# Designing a nanobody against an Acidihalobacter endonuclease domain-containing protein

The target is an endonuclease domain-containing protein from Acidihalobacter.

Target sequence: MSAALKKRFGSAVTLQYRGAVAGRRFVLDAAIVQALIAIEVDGWQHHGRFLSDFKRDREKDRALTLAGWRVLRFTAGEIRGDVQKCVQVIERALWMNR

Starting nanobody, numbered sequentially along the chain: QVQLQESGGGLVQSGGSLRLSCAASRNSPGVKPGGWYRQAPGNQRELVASINSRGLTLYVDSVKGRFTISRDIAENTVYLQMNSLNPEDTAVYYCKGMEDYEEGYEFYWGKGTQVTVSS

In silico complex, binder last:
Amino acid sequence: MSAALKKRFGSAVTLQYRGAVAGRRFVLDAAIVQALIAIEVDGWQHHGRFLSDFKRDREKDRALTLAGWRVLRFTAGEIRGDVQKCVQVIERALWMNR
Amino acid sequence: QVQLQESGGGLVQSGGSLRLSCAASRNSPGVKPGGWYRQAPGNQRELVASINSRGLTLYVDSVKGRFTISRDIAENTVYLQMNSLNPEDTAVYYCKGMEDYEEGYEFYWGKGTQVTVSS
Repeated sequence: MSAALKKRFGSAVTLQYRGAVAGRRFVLDAAIVQALIAIEVDGWQHHGRFLSDFKRDREKDRALTLAGWRVLRFTAGEIRGDVQKCVQVIERALWMNR
Repeated sequence: QVQLQESGGGLVQSGGSLRLSCAASRNSPGVKPGGWYRQAPGNQRELVASINSRGLTLYVDSVKGRFTISRDIAENTVYLQMNSLNPEDTAVYYCKGMEDYEEGYEFYWGKGTQVTVSS
């Protein structure tokens, strides 16, 4: 995923981005900061995680939304299946501001 | 068939300027141009600048302050004003557009236009 993002977006994408929400320590897997697009990758073991992990993820997503971020979340399965399709979804979000 | 047509490329001296244009074909009125990409020999096609549906512009670091993307909605055309060009800007420049449907979307590329910056 990271290599495909850097290939397509170059310096417009930042990996492991910090500071998305003031006063919070969230780290985004990737971000297009100029467009407030947050890119998050969930592990394939998501349903085997603790309930606290799910609650924390939902809290993060809400905080990002309230700070004006558009959060695009992909599973590891989606990325393994077709990483270029995932990149195209991100590119669509870049061109649309709904 | 080609849905997007670039123009305005050419040879220019270092420090010079060029203005690229990309118009959607009349046969493809739903295709909205929205981005400029470039490809130097041996490299992948990379983003240069984009302009979203609300007019928000985005630039890669290497062109910030030198390049300006703009749009003419009535003409369904995007432009790239390239100032203070240097030899590292030499590439084929491609316009990219999108057609958005209720059930999905499609991306389209122009044929590209060569920009060559001599020292």

All structures and binding effects here are model predictions, so experiments could show something different.

## The CDR loops around the target's W95

The first mutant, N52W in CDR2, is predicted to bind worse than the starting design. The binder's N52 rests against the target's W95, and with tryptophan in its place the model cannot settle on a binding pose. A second large ring may simply not fit there.

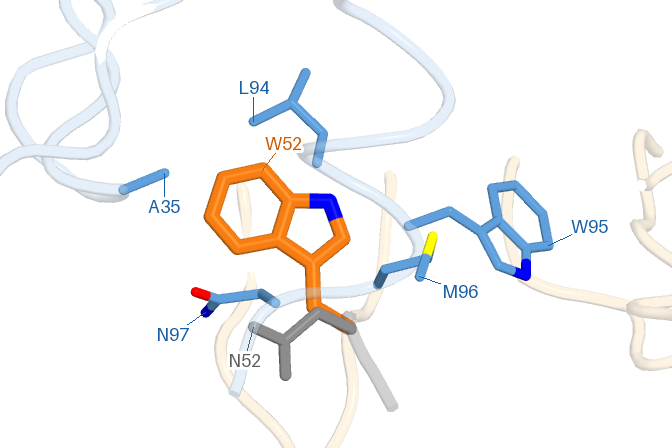
N52W near the target's L94, W95, M96 and N97, with the old side chain in gray, the new one in orange and target residues in blue. Only one of the repeated predictions is pictured each time, with dashes for its possible hydrogen bonds; the text follows the consensus of the predictions, so the two can differ.

G97P, in CDR3, is expected to reduce affinity sharply. The binder's glycine only grazes the target's W95, yet the proline mutant has no reliable pose. Proline restricts the backbone and removes its amide hydrogen, so the cost may lie in the shape of the loop.

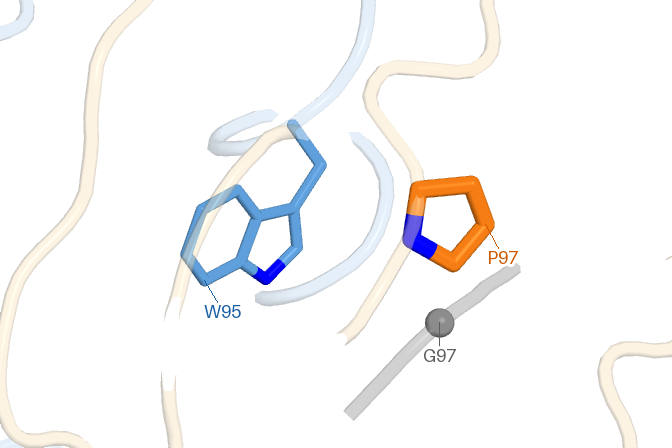
G97P beside the target's W95.

Combining L56F and L58F in CDR2 with Y101F in CDR3 lowers predicted affinity. Binder position 56 trades the target's A35 for R98, while F58 adds the target's I32 and L94 to the leucine's contacts with A12 and Q34. Position 101 loses its faint touch on the target's R92. Meanwhile, the binder's Y59 loses a backbone hydrogen bond to the target's Q34, so the larger rings may gain packing at the expense of the fit nearby.

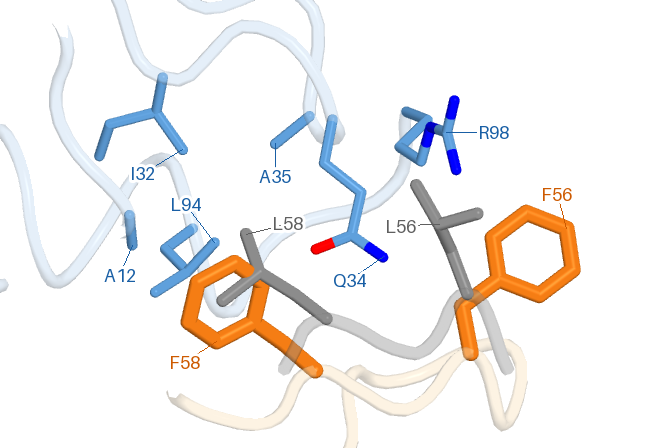
L56F and L58F among the target's A12, I32, Q34, A35, L94 and R98.

G34Y in CDR1, paired with Y105Q in CDR3, is disfavored by the calculation. Originally, the binder's G34 just brushes the target's W95, and Y105 lies against the target's R92. The mutant yields no trustworthy pose, so crowding at 34 and the missing ring at 105 both remain possible causes.

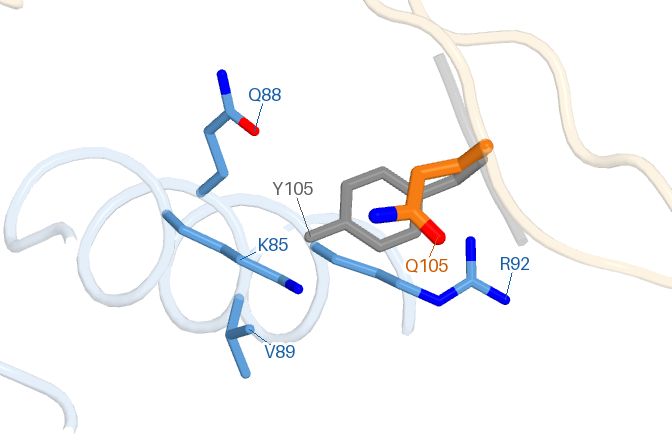
Y105Q near the target's K85, Q88, V89 and R92.

With S53V in CDR2, predicted affinity is essentially unchanged. Valine gives up serine's hydrogen bond to the backbone of the target's N97 and instead packs against M96 and N97, which looks like an even trade. The backbone-to-backbone hydrogen bond with the target's W95 survives, as it needs no particular side chain. The starting design remains the running best.

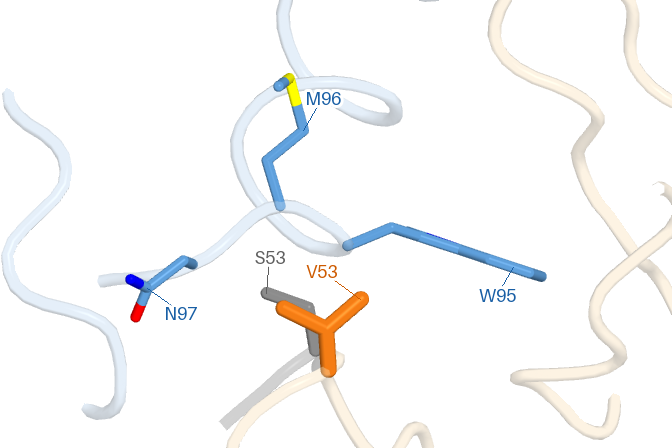
S53V beside the target's W95, M96 and N97.

G34Q in CDR1 together with M98I in CDR3 is expected to enhance affinity. Where glycine offered almost nothing, the binder's Q34 packs against the target's W95 and hydrogen bonds to its backbone. I98 keeps only W95 of methionine's three target partners, R92, W95 and M96. In the binder's framework, Y37 gains packing with the target's R8 and W95, and R45 gains a backbone hydrogen bond to R8. A snugger fit around W95 is a plausible explanation, though neither mutation can be credited alone. This mutant becomes the running best.

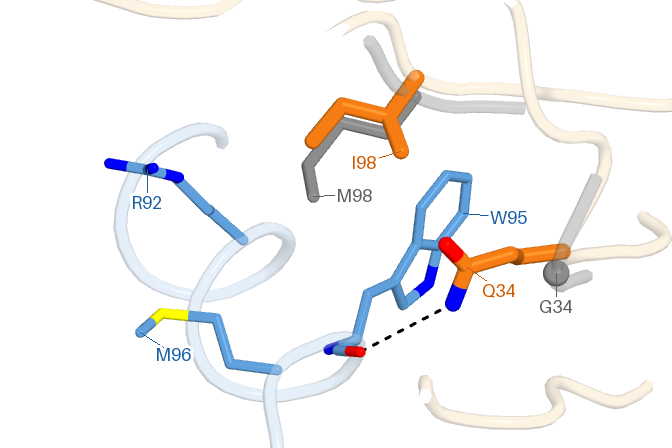
G34Q and M98I near the target's R92, W95 and M96.

Adding Q34N and G97P to that design makes predicted affinity much lower. The model finds no dependable pose, so it is unclear whether the shorter asparagine could keep glutamine's contacts with the target's W95. Proline at 97 was very costly by itself and could account for this result too.

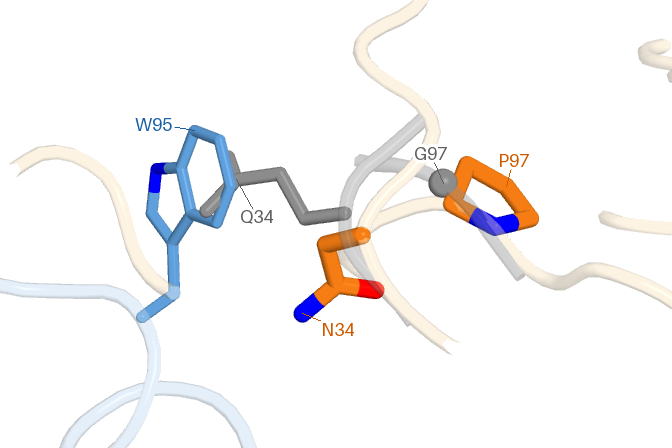
Q34N and G97P beside the target's W95.

## CDR2 and the target's C-terminal tail

The triple mutant N52G, Y59N and F107S is predicted to bind far worse than the running best. In CDR2, glycine loses N52's packing on the target's W95 and its hydrogen bond to the M96 backbone, while N59 preserves the backbone bond to the target's Q34. In CDR3, F107 had covered the target's Q88, E91, R92 and W95, and serine holds none of them steadily. Stripping two side chains from the target's last helix probably costs more than a few new contacts elsewhere repay.

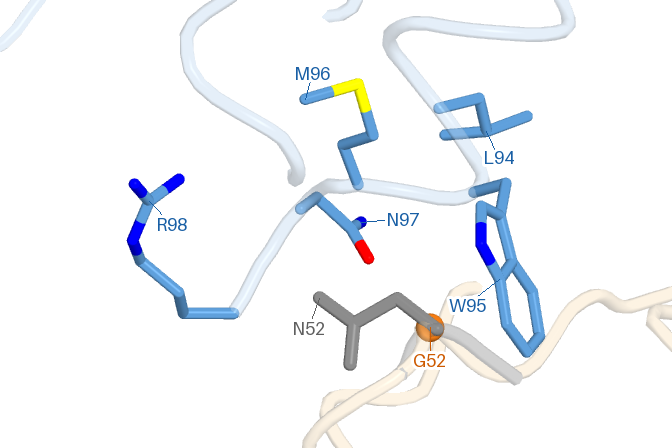
N52G near the target's L94, W95, M96, N97 and R98.

The calculation favors the next combination, K32H in CDR1 with S53N and L56R in CDR2. Neither lysine nor histidine at 32 makes a lasting target contact here. The binder's N53 keeps the backbone bond to the target's W95 and packs against N97, replacing serine's hydrogen bond there. Position 56 moves from grazing the target's Q34 to grazing R98. The binder's Q34 and N52 each lose a hydrogen bond to the target's backbone, so the contacts do not explain the gain. All three mutations carry forward into the new running best.

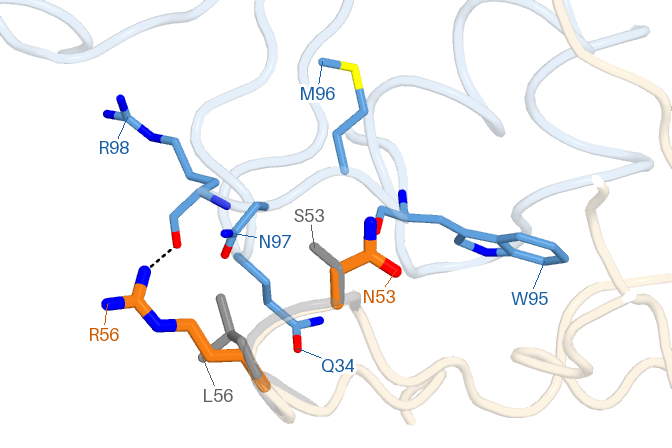
S53N and L56R near the target's Q34, W95, M96, N97 and R98.

## CDR1 and CDR2 at the end of the target's helix

Q34V alone, in CDR1, gives higher predicted affinity. The binder's glutamine had already lost its hydrogen bond and was only packing against the target's W95, which valine also does. A compact hydrophobic group likely suits that ring better than a flexible side chain with an unpaired amide. Valine stays, and this mutant is now the running best.

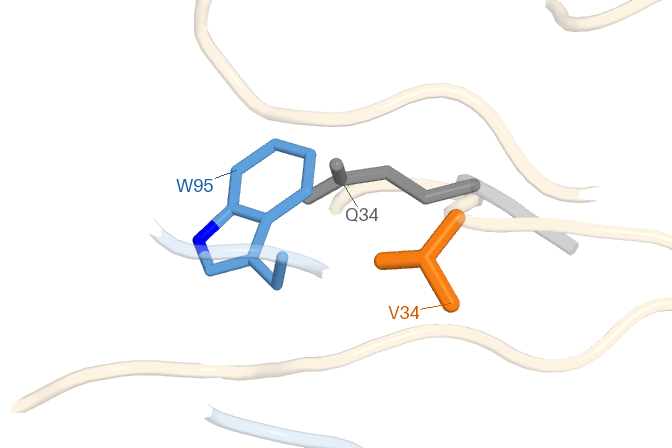
Q34V beside the target's W95.

N53I makes no clear difference to predicted affinity. In the running best, the binder's N53 packs against the target's W95, M96 and N97 and hydrogen bonds to the N97 backbone. Isoleucine drops the N97 contacts but keeps the others, including the backbone bond to W95. As with valine earlier, this CDR2 position seems to accept a nonpolar side chain about as readily as a polar one. N53 is retained.

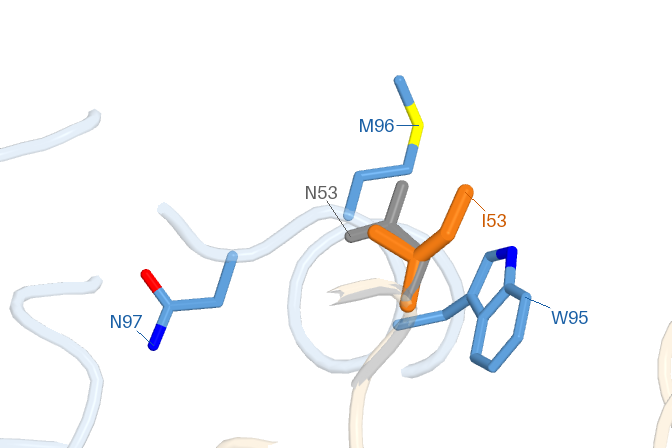
N53I beside the target's W95, M96 and N97.

## CDR2 and CDR3 on either side of the helix

L58P in CDR2 with Y105E in CDR3 is strongly disfavored by the calculation. The binder's L58 had packed against the target's Q34, and Y105 against R92, but the mutant has no convincing pose. Proline may distort the stretch of backbone that lets the neighboring Y59 hydrogen bond to the target, although the two mutations cannot be separated here.

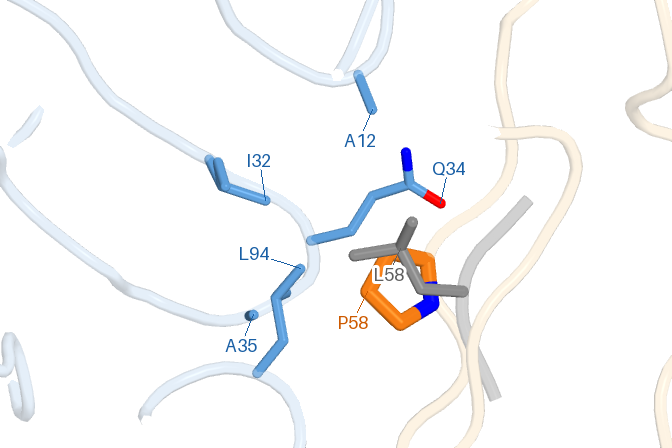
L58P near the target's A12, I32, Q34, A35 and L94.

Predicted affinity is also much lower for N53R in CDR2 combined with F107V in CDR3. Like isoleucine, R53 keeps the target's W95 and M96 and lets go of N97. Valine at 107 keeps none of phenylalanine's packing on the target's Q88, E91 and R92, and the binder's R45 and L47 lose their backbone hydrogen bonds to the target's R8. The missing ring is the likelier cause, though arginine may contribute.

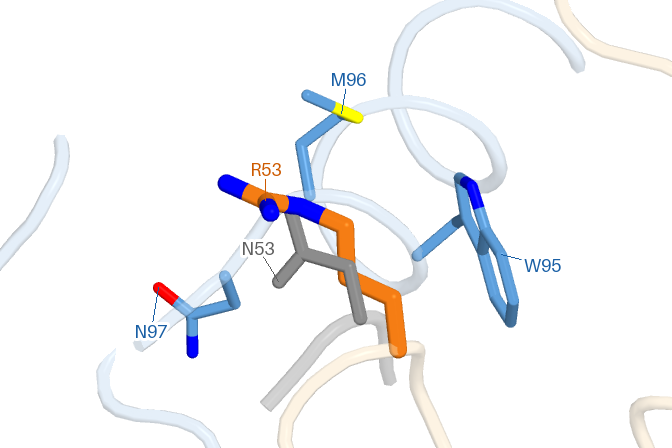
N53R beside the target's W95, M96 and N97.

P33G in CDR1 plus L58F in CDR2 is expected to reduce affinity greatly. Binder position 33 hardly meets the target's W95 before or after. F58 adds the target's A12 and I32 to leucine's contact with Q34, while the binder's W109 loses the target's R8. These contacts do not account for so large a drop. Glycine may loosen CDR1, but both mutants carrying F58 fare poorly despite its wider reach.

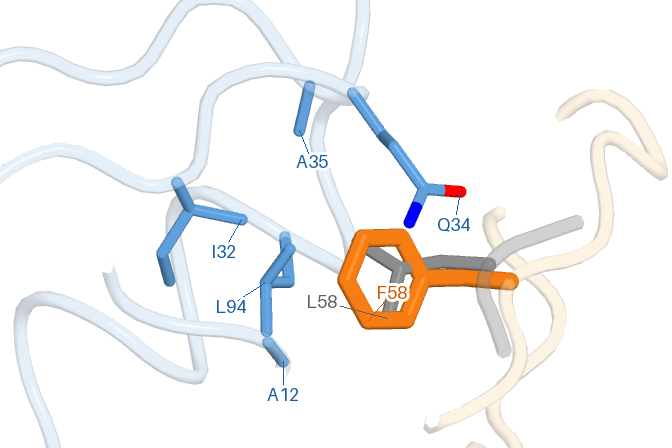
L58F among the target's A12, I32, Q34, A35 and L94.

The pair Y59T in CDR2 and Y105E in CDR3 is predicted to bind worse. T59 keeps the backbone hydrogen bond to the target's Q34, and E105 adds a salt bridge to the packing that tyrosine made with the target's R92. However, the binder's I98 loses contact with R92, and W109 with R8. A charge pair must pay for shedding water and may be worth less than a ring lying against arginine, though Y59T could share the cost.

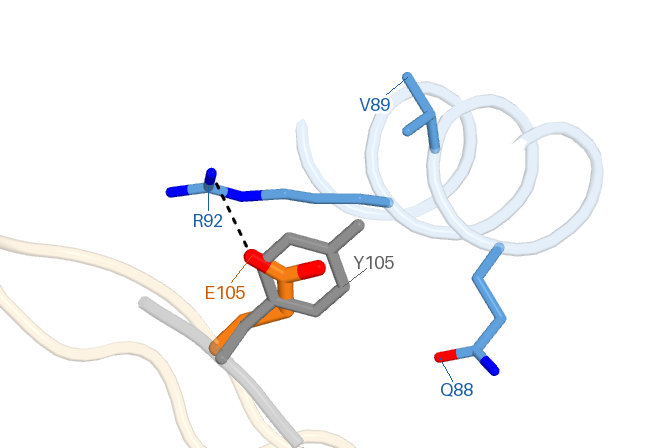
Y105E near the target's Q88, V89 and R92.

F107N, alone in CDR3, lowers predicted affinity dramatically. Phenylalanine spans the target's Q88, E91 and R92, whereas asparagine scarcely reaches Q88, and the binder's W109 again loses the target's R8. Together with the serine and valine mutants, this suggests that the helix needs a broad side chain here, able to cover the nonpolar stems of its polar residues.

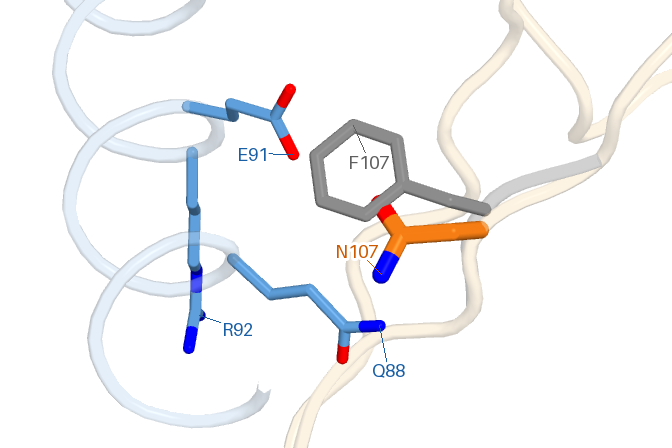
F107N near the target's Q88, E91 and R92.

## What this target wants from a binder

The best design overall is the Q34V mutant, which differs from the start by K32H, G34V, S53N, L56R and M98I. It is predicted to bind far better than the starting nanobody, and its modelled interface is confident.

Final sequence: QVQLQESGGGLVQSGGSLRLSCAASRNSPGVHPVGWYRQAPGNQRELVASINNRGRTLYVDSVKGRFTISRDIAENTVYLQMNSLNPEDTAVYYCKGIEDYEEGYEFYWGKGTQVTVSS

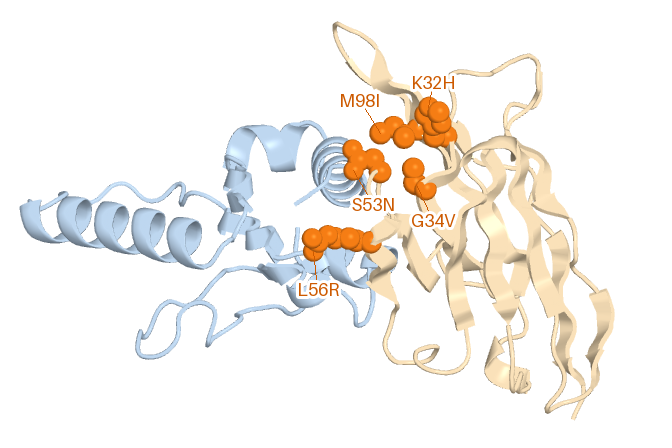
The final complex, with the target in pale blue, the binder in pale orange and the side chains that differ from the start as orange spheres.

The predictions favor a close fit around the target's W95, which in the final model is contacted by the binder's H32, V34, N52, N53 and I98. Valine is preferred to glutamine at 34, and asparagine to tryptophan at 52. Position 53 bonds through its backbone and tolerates several small or medium side chains.

Along the same target helix, the predictions favor phenylalanine at binder position 107, and every mutant that replaces Y105 ranks lower, though always alongside another mutation. The binder's K96 and D100 form salt bridges with the target's E91 and R92. The framework contributes too, with Y37 hydrogen bonding to E91 and Q44, R45, L47, D61 and W109 contacting the target between K7 and S11. These framework and salt-bridge positions are never mutated, so their preferences are untested.

The calculation most clearly disfavors proline at 97, a smaller side chain at 107 and tryptophan at 52. Phenylalanine or proline at 58 also looks unpromising, although neither is tested alone. Extra contacts or a new salt bridge do not by themselves raise predicted affinity, particularly when existing contacts are lost along the way.